# Substitutions in a minibinder against a Zixibacteria flavodoxin-like domain

The starting design was a helical minibinder of 89 residues. Its target was a succinyl-CoA synthetase-like flavodoxin domain-containing protein from a candidate division Zixibacteria bacterium, and the sequence here may cover just one domain.

Target sequence: MGVIGYFEGTDPLVLANLSITGHSTMPLGNGFDNYGKYVGHITRDDNISVVVGYFHKVLPTHEMEMTVKDVLWTCIKLKIPILLICGREHYGRAKELLGDLAENIRLTAPDRTEEAIIDMIGS

Starting design: DDLFDLEAYKKEYGGLGPAALRIARNVYKAMKRNKLSESKVVVLISSMSSEVVKAVFRLLLRVDHQYKNKKKKKKKIRKLMKKIYNSYQ

Modelled complex:
């Protein structure tokens, strides 16, 4: 059973229910906050089966001089599924900002987050 | 904000307010200091707003992770989360 890595702001009720039913969770940092282990430093030993968070949590600030790719490259290298949350009205713009990364990333609406996580860890 | 309207996005996903986060921390500290029993915490938190309940779970999820190598403590935290979740629902 793998670990659900999550960025700050992911719905705590969703995560609580997953934890209660037996899933392990791990808070992750995005490089802009110190919420948890920086996502760029995860390894195979962390046993992460999915990384989930709001799309805006992986958008670097101007001051960081980073791209979304820089934030998420470790997940892609390790072939860890990525689930990003945003409202459906933002999907088009999110896909534009993701560019080639969109092929490796699943988008979901906030109200579909739990089912998307279950789908991705069950596959 | 340059390629994505961050302010409109933040309004849609408003997050947890500082008052809710402070209440969660204070209740947890009181429980750890034996000023509040676990059963009192369950009743108290489950009767509060969804924002406060979310703040409590945000905190307890981090504590659960801190105990990943401490099986008894981890089981205790998950049992507390389950009691609050079931009482709130």
């Amino acid at each position: 059973m793998g670990v659900i890595g999550y960025f700050e702001g992911t719905d705590p009720l969703v995560l609580a229910n997953l934890s209660i039913t037996g899933h392990s969770t791990m808070p992750l940092g995005n490089g802009f906050d110190n919420y948890g282990k920086y996502v760029g430093h995860i390894t195979r030993d962390d046993n992460i089966s999915v990384v989930v968070g709001y799309f805006h949590k992986v958008l670097p600030t101007h001051e960081m001089e980073m791209t979304v790719k820089d934030v998420l490259w470790t997940c892609i290298k390790l072939k860890i599924p990525i689930l990003l949350i945003c409202g459906r009205e933002h999907y088009g713009r999110a896909k534009e900002l993701l560019g080639d990364l969109a092929e490796n990333i699943r988008l979901t609406a906030p109200d579909r987050t739990e089912e998307a996580i279950i789908d991705m860890i069950g596959s | 904000d340059d390629l994505f309207d961050l302010e409109a996005y933040k309004k849609e996903y408003g997050g947890l307010g500082p008052a809710a986060l402070r209440i969660a921390r204070n209740v947890y500290k009181a429980m750890k200091r034996n000023k509040l029993s676990e059963s009192k915490v369950v009743v108290l938190i489950s009767s509060m707003s969804s924002e406060v309940v979310k703040a409590v779970f945000r905190l307890l999820l981090r504590v659960d992770h801190q105990y990943k190598n401490k099986k008894k403590k981890k089981k205790k935290i998950r049992k507390l989360m389950k009691k609050i979740y079931n009482s709130y629902q």

All structures and outcomes below came from computational predictions, and none was measured.

Binder helix 4 laid Lys54, Phe57 and Leu61 across a helical target patch made of Pro12, Leu13, Leu15 and Ala16. On the same binder helix, Arg58 formed a salt bridge with target Glu8, while Arg62 and His65 hydrogen-bonded to the target backbone at Tyr35 and Thr25, respectively.

Helix 5 gathered Met81, Lys82 and Tyr85 around target Ile20. Near the binder's N-terminus, Phe4, Leu6, Tyr9 and Tyr13 covered another surface, which included target Tyr54, Phe55, His56 and His90.

## Design 1: L6M

L6M ranked about level with the starting design and was not kept. In helix 1, Leu6 had rested against target His56. The longer methionine held that contact and reached target Leu59, but binder Phe4 lost touch with target Phe55, so the gain and loss may have cancelled.

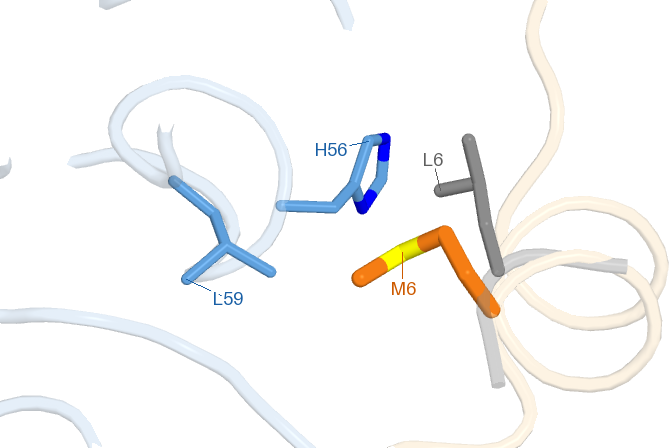
L6M near target His56 and Leu59, with the old side chain in gray, the new one in orange and target residues in blue. Dashes in these pictures mark polar contacts in a single prediction; the text counts only contacts that most of the models share.

## Design 2: K82R

With K82R, the modelled interaction was essentially unchanged, and lysine stayed. Both residues lay against target Ile20 from helix 5. Each offers a hydrocarbon stem ending in a positive charge, and arginine found no additional partner.

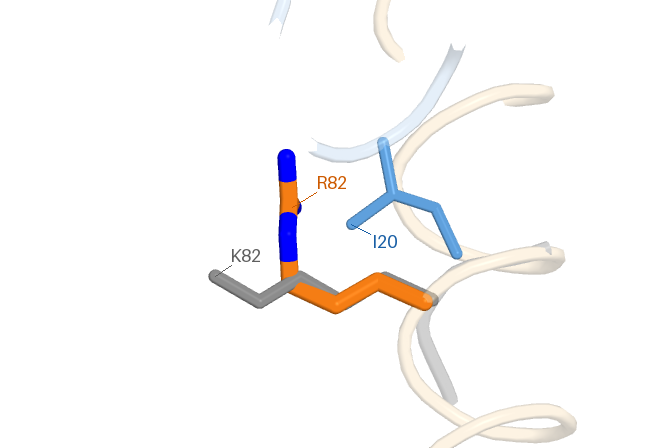
K82R beside target Ile20.

## Design 3: L61F

L61F ranked far lower than the starting design. Leu61 had fitted against target Pro12 and Leu15, whereas the variant could not be placed reliably on the target. A rigid aromatic ring is probably too bulky for the space that leucine occupied.

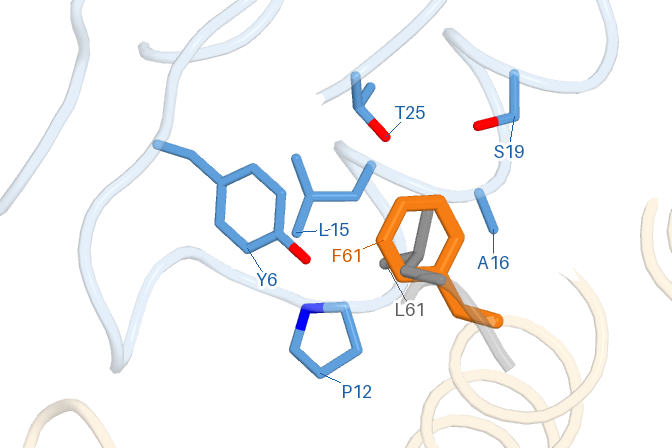
L61F among target Tyr6, Pro12, Leu15 and Ala16.

## Design 4: K71P

K71P ranked higher and became the best design so far, so subsequent designs carried it. Neither lysine nor proline made a lasting contact with the target, leaving the gain unexplained by contacts. The position lies near the start of helix 5, where proline's restricted backbone might help set the binder's shape.

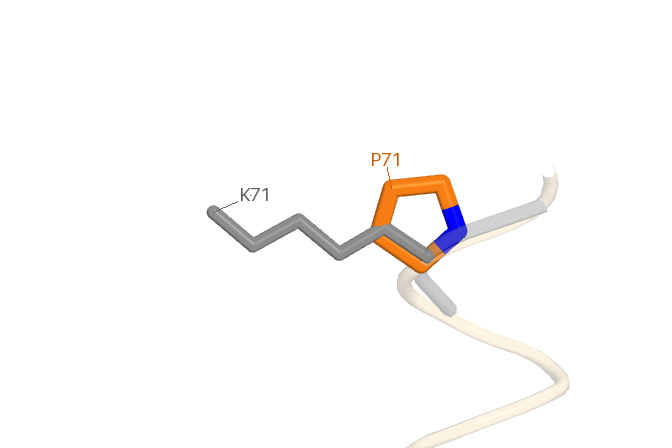
K71P, with no target residue close enough to be drawn.

## Design 5: L61W

The L61W variant was expected to be a much weaker binder than the K71P design. Leucine's fit against target Pro12 and Leu15 gave way to an uncertain binding arrangement. Tryptophan is larger still than phenylalanine, which supported the idea of limited room under helix 4.

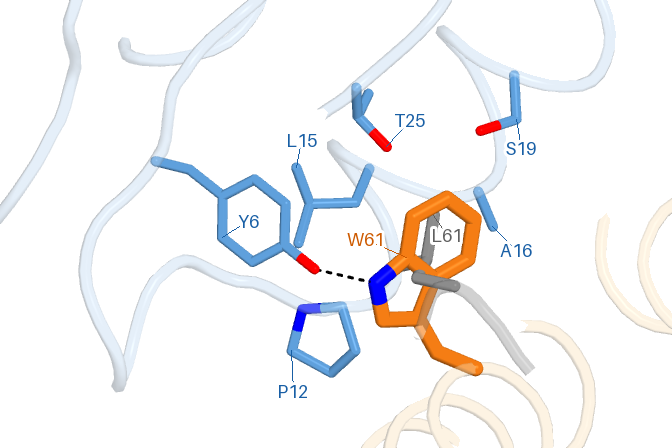
L61W with target Pro12, Leu15, Ser19 and Thr25 nearby.

## Design 6: Y13M/L61Y/H65F

Together, Y13M/L61Y/H65F ranked far below the best design so far. Previously, binder Tyr13 had met target Tyr54 and Pro110, Leu61 had met Pro12 and Leu15, and His65 had bonded to the backbone of target Thr25.

No dependable complex emerged. Another ring at position 61 was a likely problem, but methionine also removed an aromatic surface, and phenylalanine cannot make histidine's side-chain hydrogen bond. Their effects could not be separated.

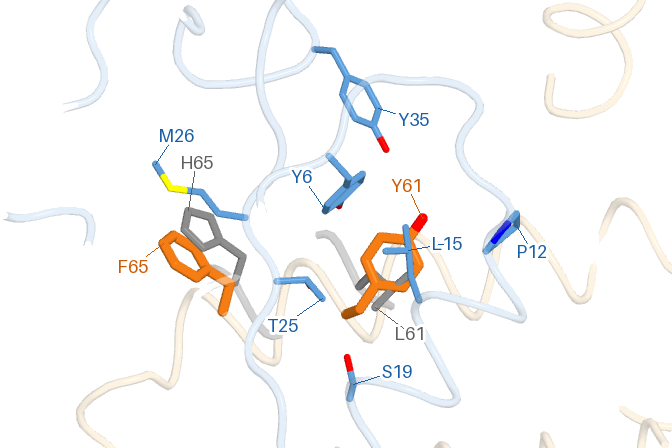
L61Y/H65F near target Pro12, Leu15, Thr25 and Met26.

## Design 7: L61F with Pro71 present

L61F, now made in the K71P design, was again expected to hurt greatly. The leucine that had contacted target Pro12 and Leu15 was gone, and the binder's placement was once more uncertain. Pro71 evidently did not compensate.

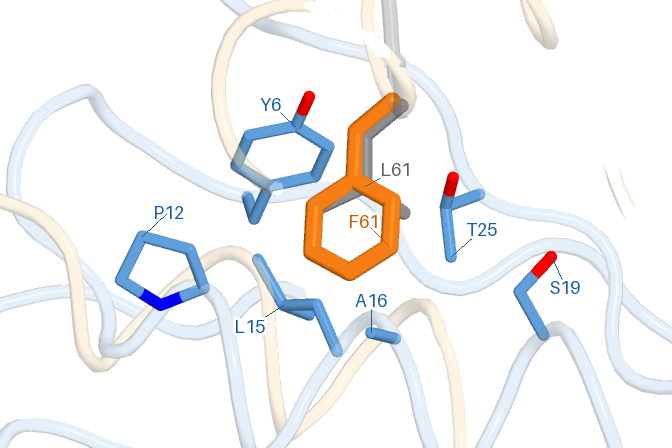
L61F laid onto the earlier design's pose, near target Pro12, Leu15 and Ala16.

## Design 8: K54E

The modelled interaction became much weaker with K54E. Lys54 in helix 4 had lain across target Pro12 and Leu13. Glutamate kept only Leu13 and put a negative charge near target Asp11. Repulsion and reduced packing plausibly outweighed a new contact between binder Arg62 and target Pro27.

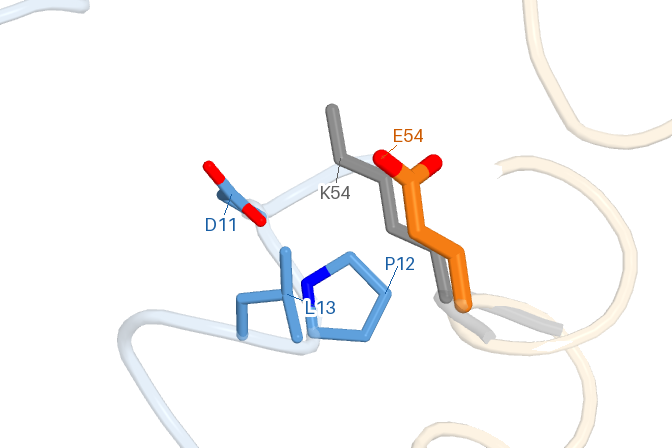
K54E beside target Asp11, Pro12 and Leu13.

## Design 9: L3M/L6F/L61R

L3M/L6F/L61R ranked far lower than the best design so far. Binder Leu3 had only grazed target Arg93, and Leu6 had touched target His56. The new complex was too uncertain to read. Putting a charged arginine against nonpolar target Pro12 and Leu15 was a plausible cause, although L61R was not tested alone.

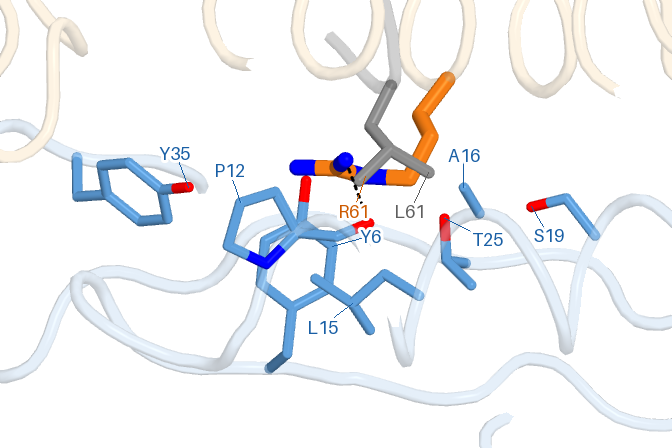
L61R among target Tyr6, Pro12, Leu15 and Tyr35.

## Design 10: F4Y

F4Y made little difference to the ranking and was not retained. From the N-terminal loop, Phe4 had contacted target Phe55, Leu59 and His90, while tyrosine found no consistent partner. Its hydroxyl may suit that patch poorly, but the level outcome suggested that these loop contacts contributed little.

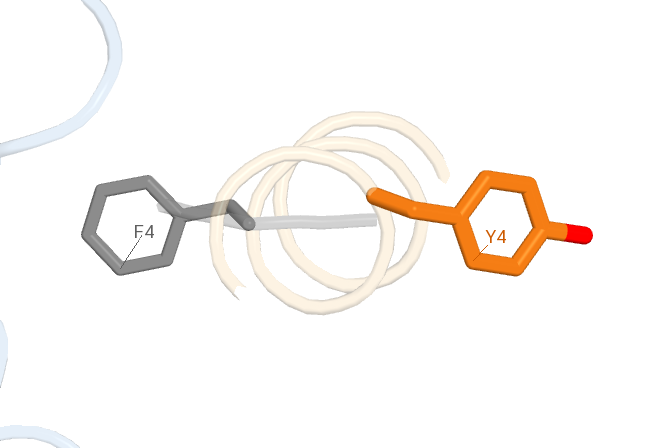
F4Y with the old binder laid onto the new pose and no target residue near enough to draw.

## Design 11: D1P

D1P was expected neither to help nor to hurt, so Asp1 stayed. The aspartate had brushed target Leu97, and proline made no persistent contact. Binder Lys10 also lost its contact with target His56, again suggesting some tolerance near the N-terminus.

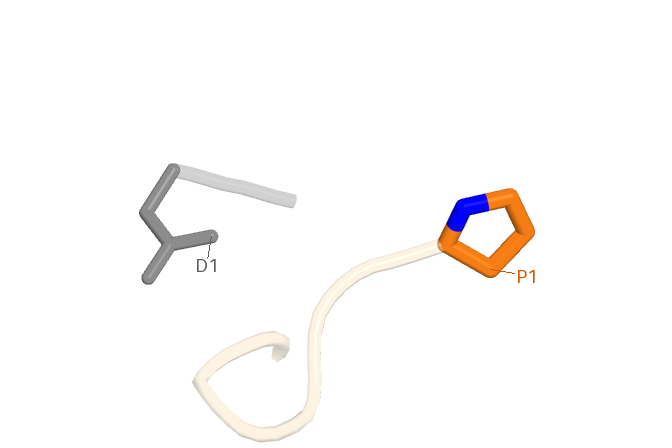
D1P with the old binder laid onto the new pose and no target residue within drawing range.

## Design 12: D64P

D64P ranked far lower than the best design so far. Asp64 had made only marginal contact with target Ser19, yet the variant had no trustworthy placement. Proline lacks the backbone NH needed for helical hydrogen bonding, so it probably distorted helix 4 around binder Leu61 and His65.

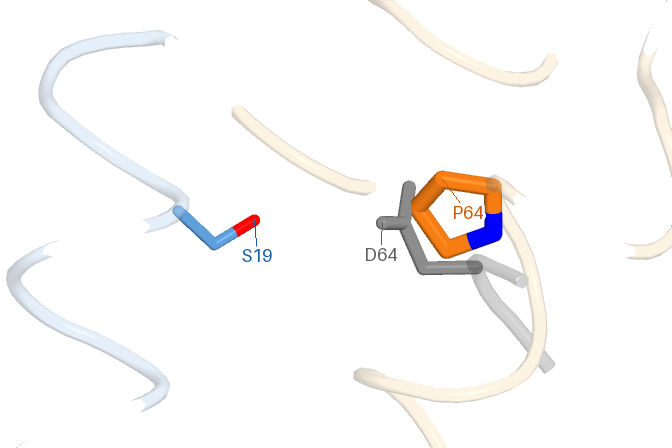
D64P next to target Ser19.

## Design 13: K54I

K54I was expected to give a much weaker binder. Isoleucine kept lysine's contact with target Pro12 but lost Leu13, and binder Arg58 came away from Pro12. Binder Arg62 reached target Pro27, and binder Glu12 no longer sat near the like charge of target Glu89, but neither change compensated.

Since a neutral residue also fared badly, repulsion was probably not the whole story for K54E. Lysine's reach and its positive charge near target Asp11 may both matter.

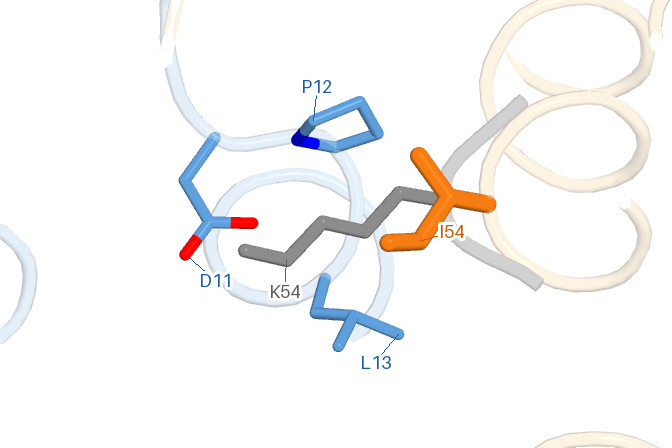
K54I alongside target Asp11, Pro12 and Leu13.

## Design 14: L3Y/K54F/D64Q

With L3Y/K54F/D64Q, the modelled interaction got weaker. Tyr3 went well beyond leucine's light touch on target Arg93, settling against target Phe55, Leu59, His90 and Leu97. Phe54 retained target Pro12 and Leu13, while binder Gln64 and Lys74 gained hydrogen bonds to target Ser19 and Ser24, respectively.

However, binder Tyr9 lost its bond to the backbone of target Ile85, Tyr13 left target Pro110, and position 54 lost its charge. These costs may have exceeded the gains, though no single substitution could be blamed.

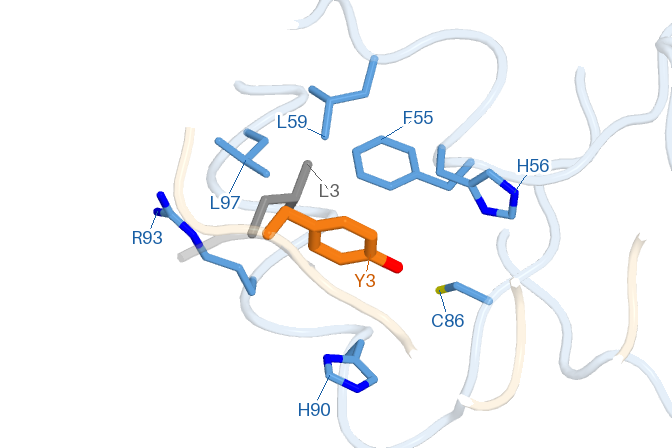
L3Y with target Phe55, Leu59, His90 and Leu97.

## Design 15: L6F/F57G/R58K

L6F/F57G/R58K was expected to hurt severely. Phe57 had covered target Pro12, Leu13 and Ala16, Arg58 had paired with target Glu8, and Leu6 had touched target His56. The variant gave no reliable arrangement to compare. Glycine removes the ring and tends to destabilize helices, making F57G a reasonable but unproven suspect.

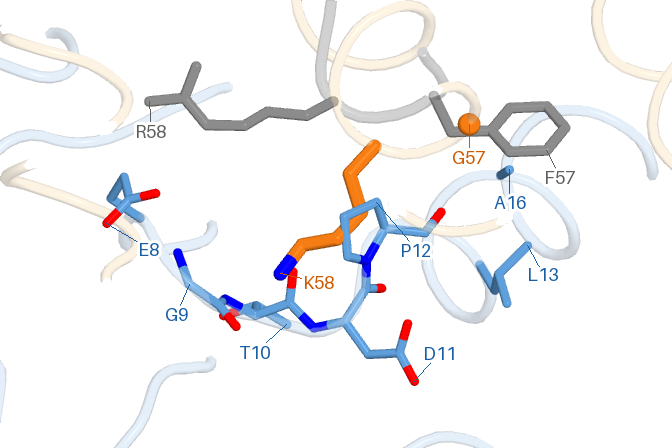
F57G/R58K laid onto the earlier design's pose, near target Glu8, Pro12, Leu13 and Ala16.

## Design 16: R78H

R78H ranked about the same as the best design so far and was not adopted. Arg78 in helix 5 had hydrogen-bonded to target Ser19 and the backbone of His23. Histidine kept only the Ser19 bond, and binder His65 lost its bond to the backbone of target Thr25. Those backbone bonds appeared dispensable here.

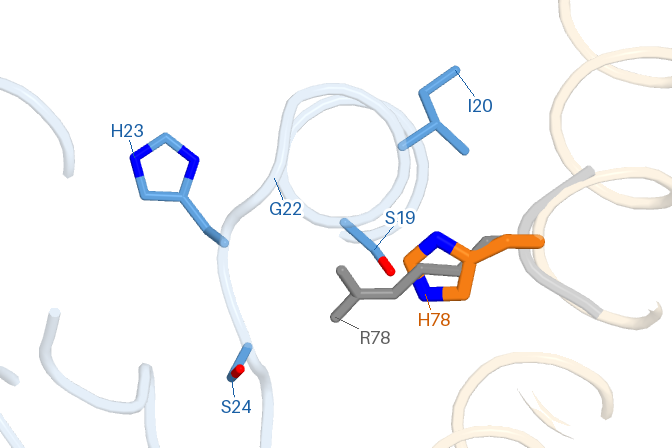
R78H near target Ser19, Ile20 and His23.

## Design 17: Y13I/R58H/Y85I

Y13I/R58H/Y85I made the modelled interaction much weaker. His58 hydrogen-bonded to target Tyr35 but gave up the Glu8 salt bridge. Ile13 traded target Pro110 for His56, and Ile85 traded target Leu13 for Ala16.

Binder Lys54 also lost target Leu13, and Tyr9 lost target Ile85 and Cys86. The missing salt bridge and reduced cover over Leu13 were plausible costs, but the substitutions were not isolated.

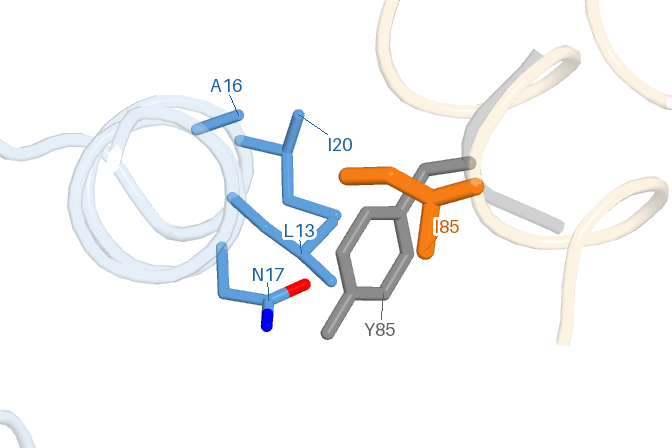
Y85I among target Leu13, Ala16, Asn17 and Ile20.

## Design 18: Y13I/K54M/D64L

Y13I/K54M/D64L ranked lower than the best design so far. Ile13 again exchanged target Pro110 for His56, and the uncharged Met54 held target Pro12 without Leu13. Leu64, like aspartate, only skimmed target Ser19, while binder His65 lost its bond to target Thr25. The result fitted a preference for Lys54 without isolating it.

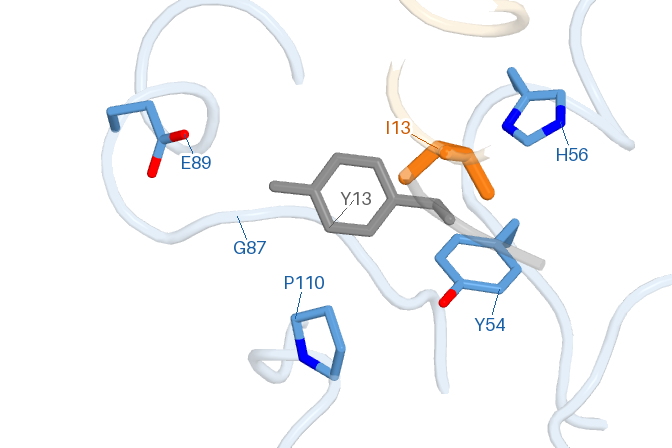
Y13I near target Tyr54, His56 and Pro110.

## Design 19: D2N/D64E/K68R

D2N/D64E/K68R was expected to be a stronger binder than the K71P design, and all three substitutions were kept. Glu64, one methylene longer than aspartate, turned a glancing contact with target Ser19 into a hydrogen bond. Binder Arg78 also settled against Ser19, although Met81 lost target Ala16.

In the loops, Asn2 gained a faint contact with target Arg93, and position 68 still had no steady partner. D64E offered the clearest structural explanation, but it was never tested alone, and Gln64 had made a similar bond in a design that ranked lower.

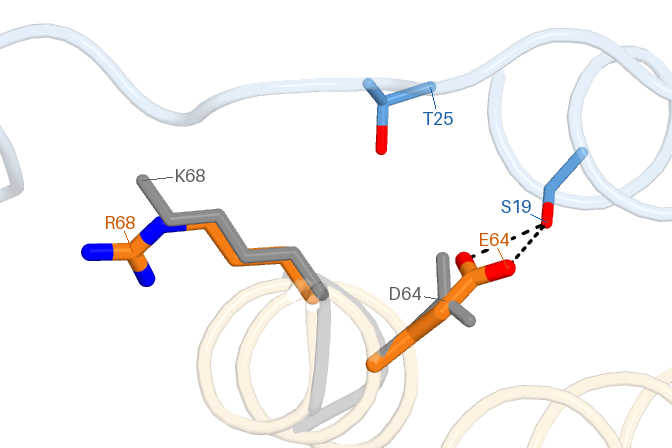
D64E/K68R with target Ser19 and Thr25.

## The overall best design: D2N/D64E/K68R/K71P

The best design combined K71P with D2N/D64E/K68R. It ranked far higher than the start, and its interface was predicted with confidence. It preserved the central helix 4 contacts and had hydrogen bonds from binder Glu64 and Arg78 to target Ser19, from Lys74 to target Ser24, and from Glu12 to target His90.

Final sequence: DNLFDLEAYKKEYGGLGPAALRIARNVYKAMKRNKLSESKVVVLISSMSSEVVKAVFRLLLRVEHQYRNKPKKKKKIRKLMKKIYNSYQ

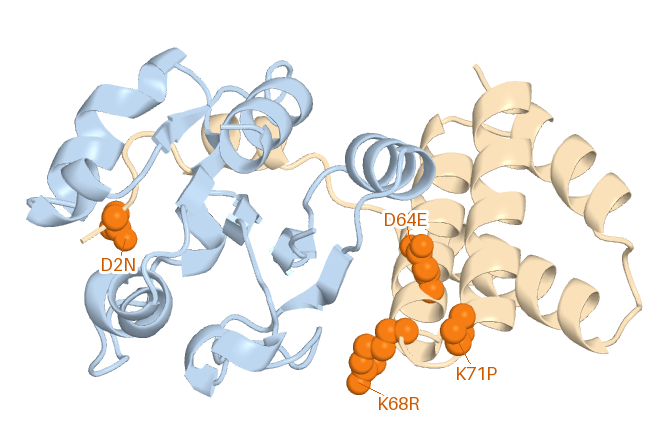
The whole final complex, with the target in pale blue, the binder in pale orange and side chains that differ from the start as orange spheres.

## What this target wants from a binder

The predictions favor an intact helix 4 fitted closely over target Pro12, Leu13, Leu15 and Ala16. The clearest preferences are for a moderately sized aliphatic residue, leucine, at binder position 61 and a long, positive one, lysine, at 54. Aromatic Phe57 and the Arg58 salt bridge to target Glu8 also look worth keeping, although they were changed only in combinations.

Around that core, the favored design covers target Ile20 with Met81, Lys82 and Tyr85, and sets aromatic Tyr9 and Tyr13 against target His56 and Tyr54. A polar side chain at 64 that reaches target Ser19 may be useful, and Pro71 is expected to help without steady target contact. Binder positions 1, 4, 6, 78 and 82 tolerated the single substitutions tried but gained nothing.

The predictions argue against aromatic rings, and probably arginine, at 61, against acidic or hydrophobic replacements at 54, and against proline at 64. They also favor protecting the core over collecting extra contacts at its edges.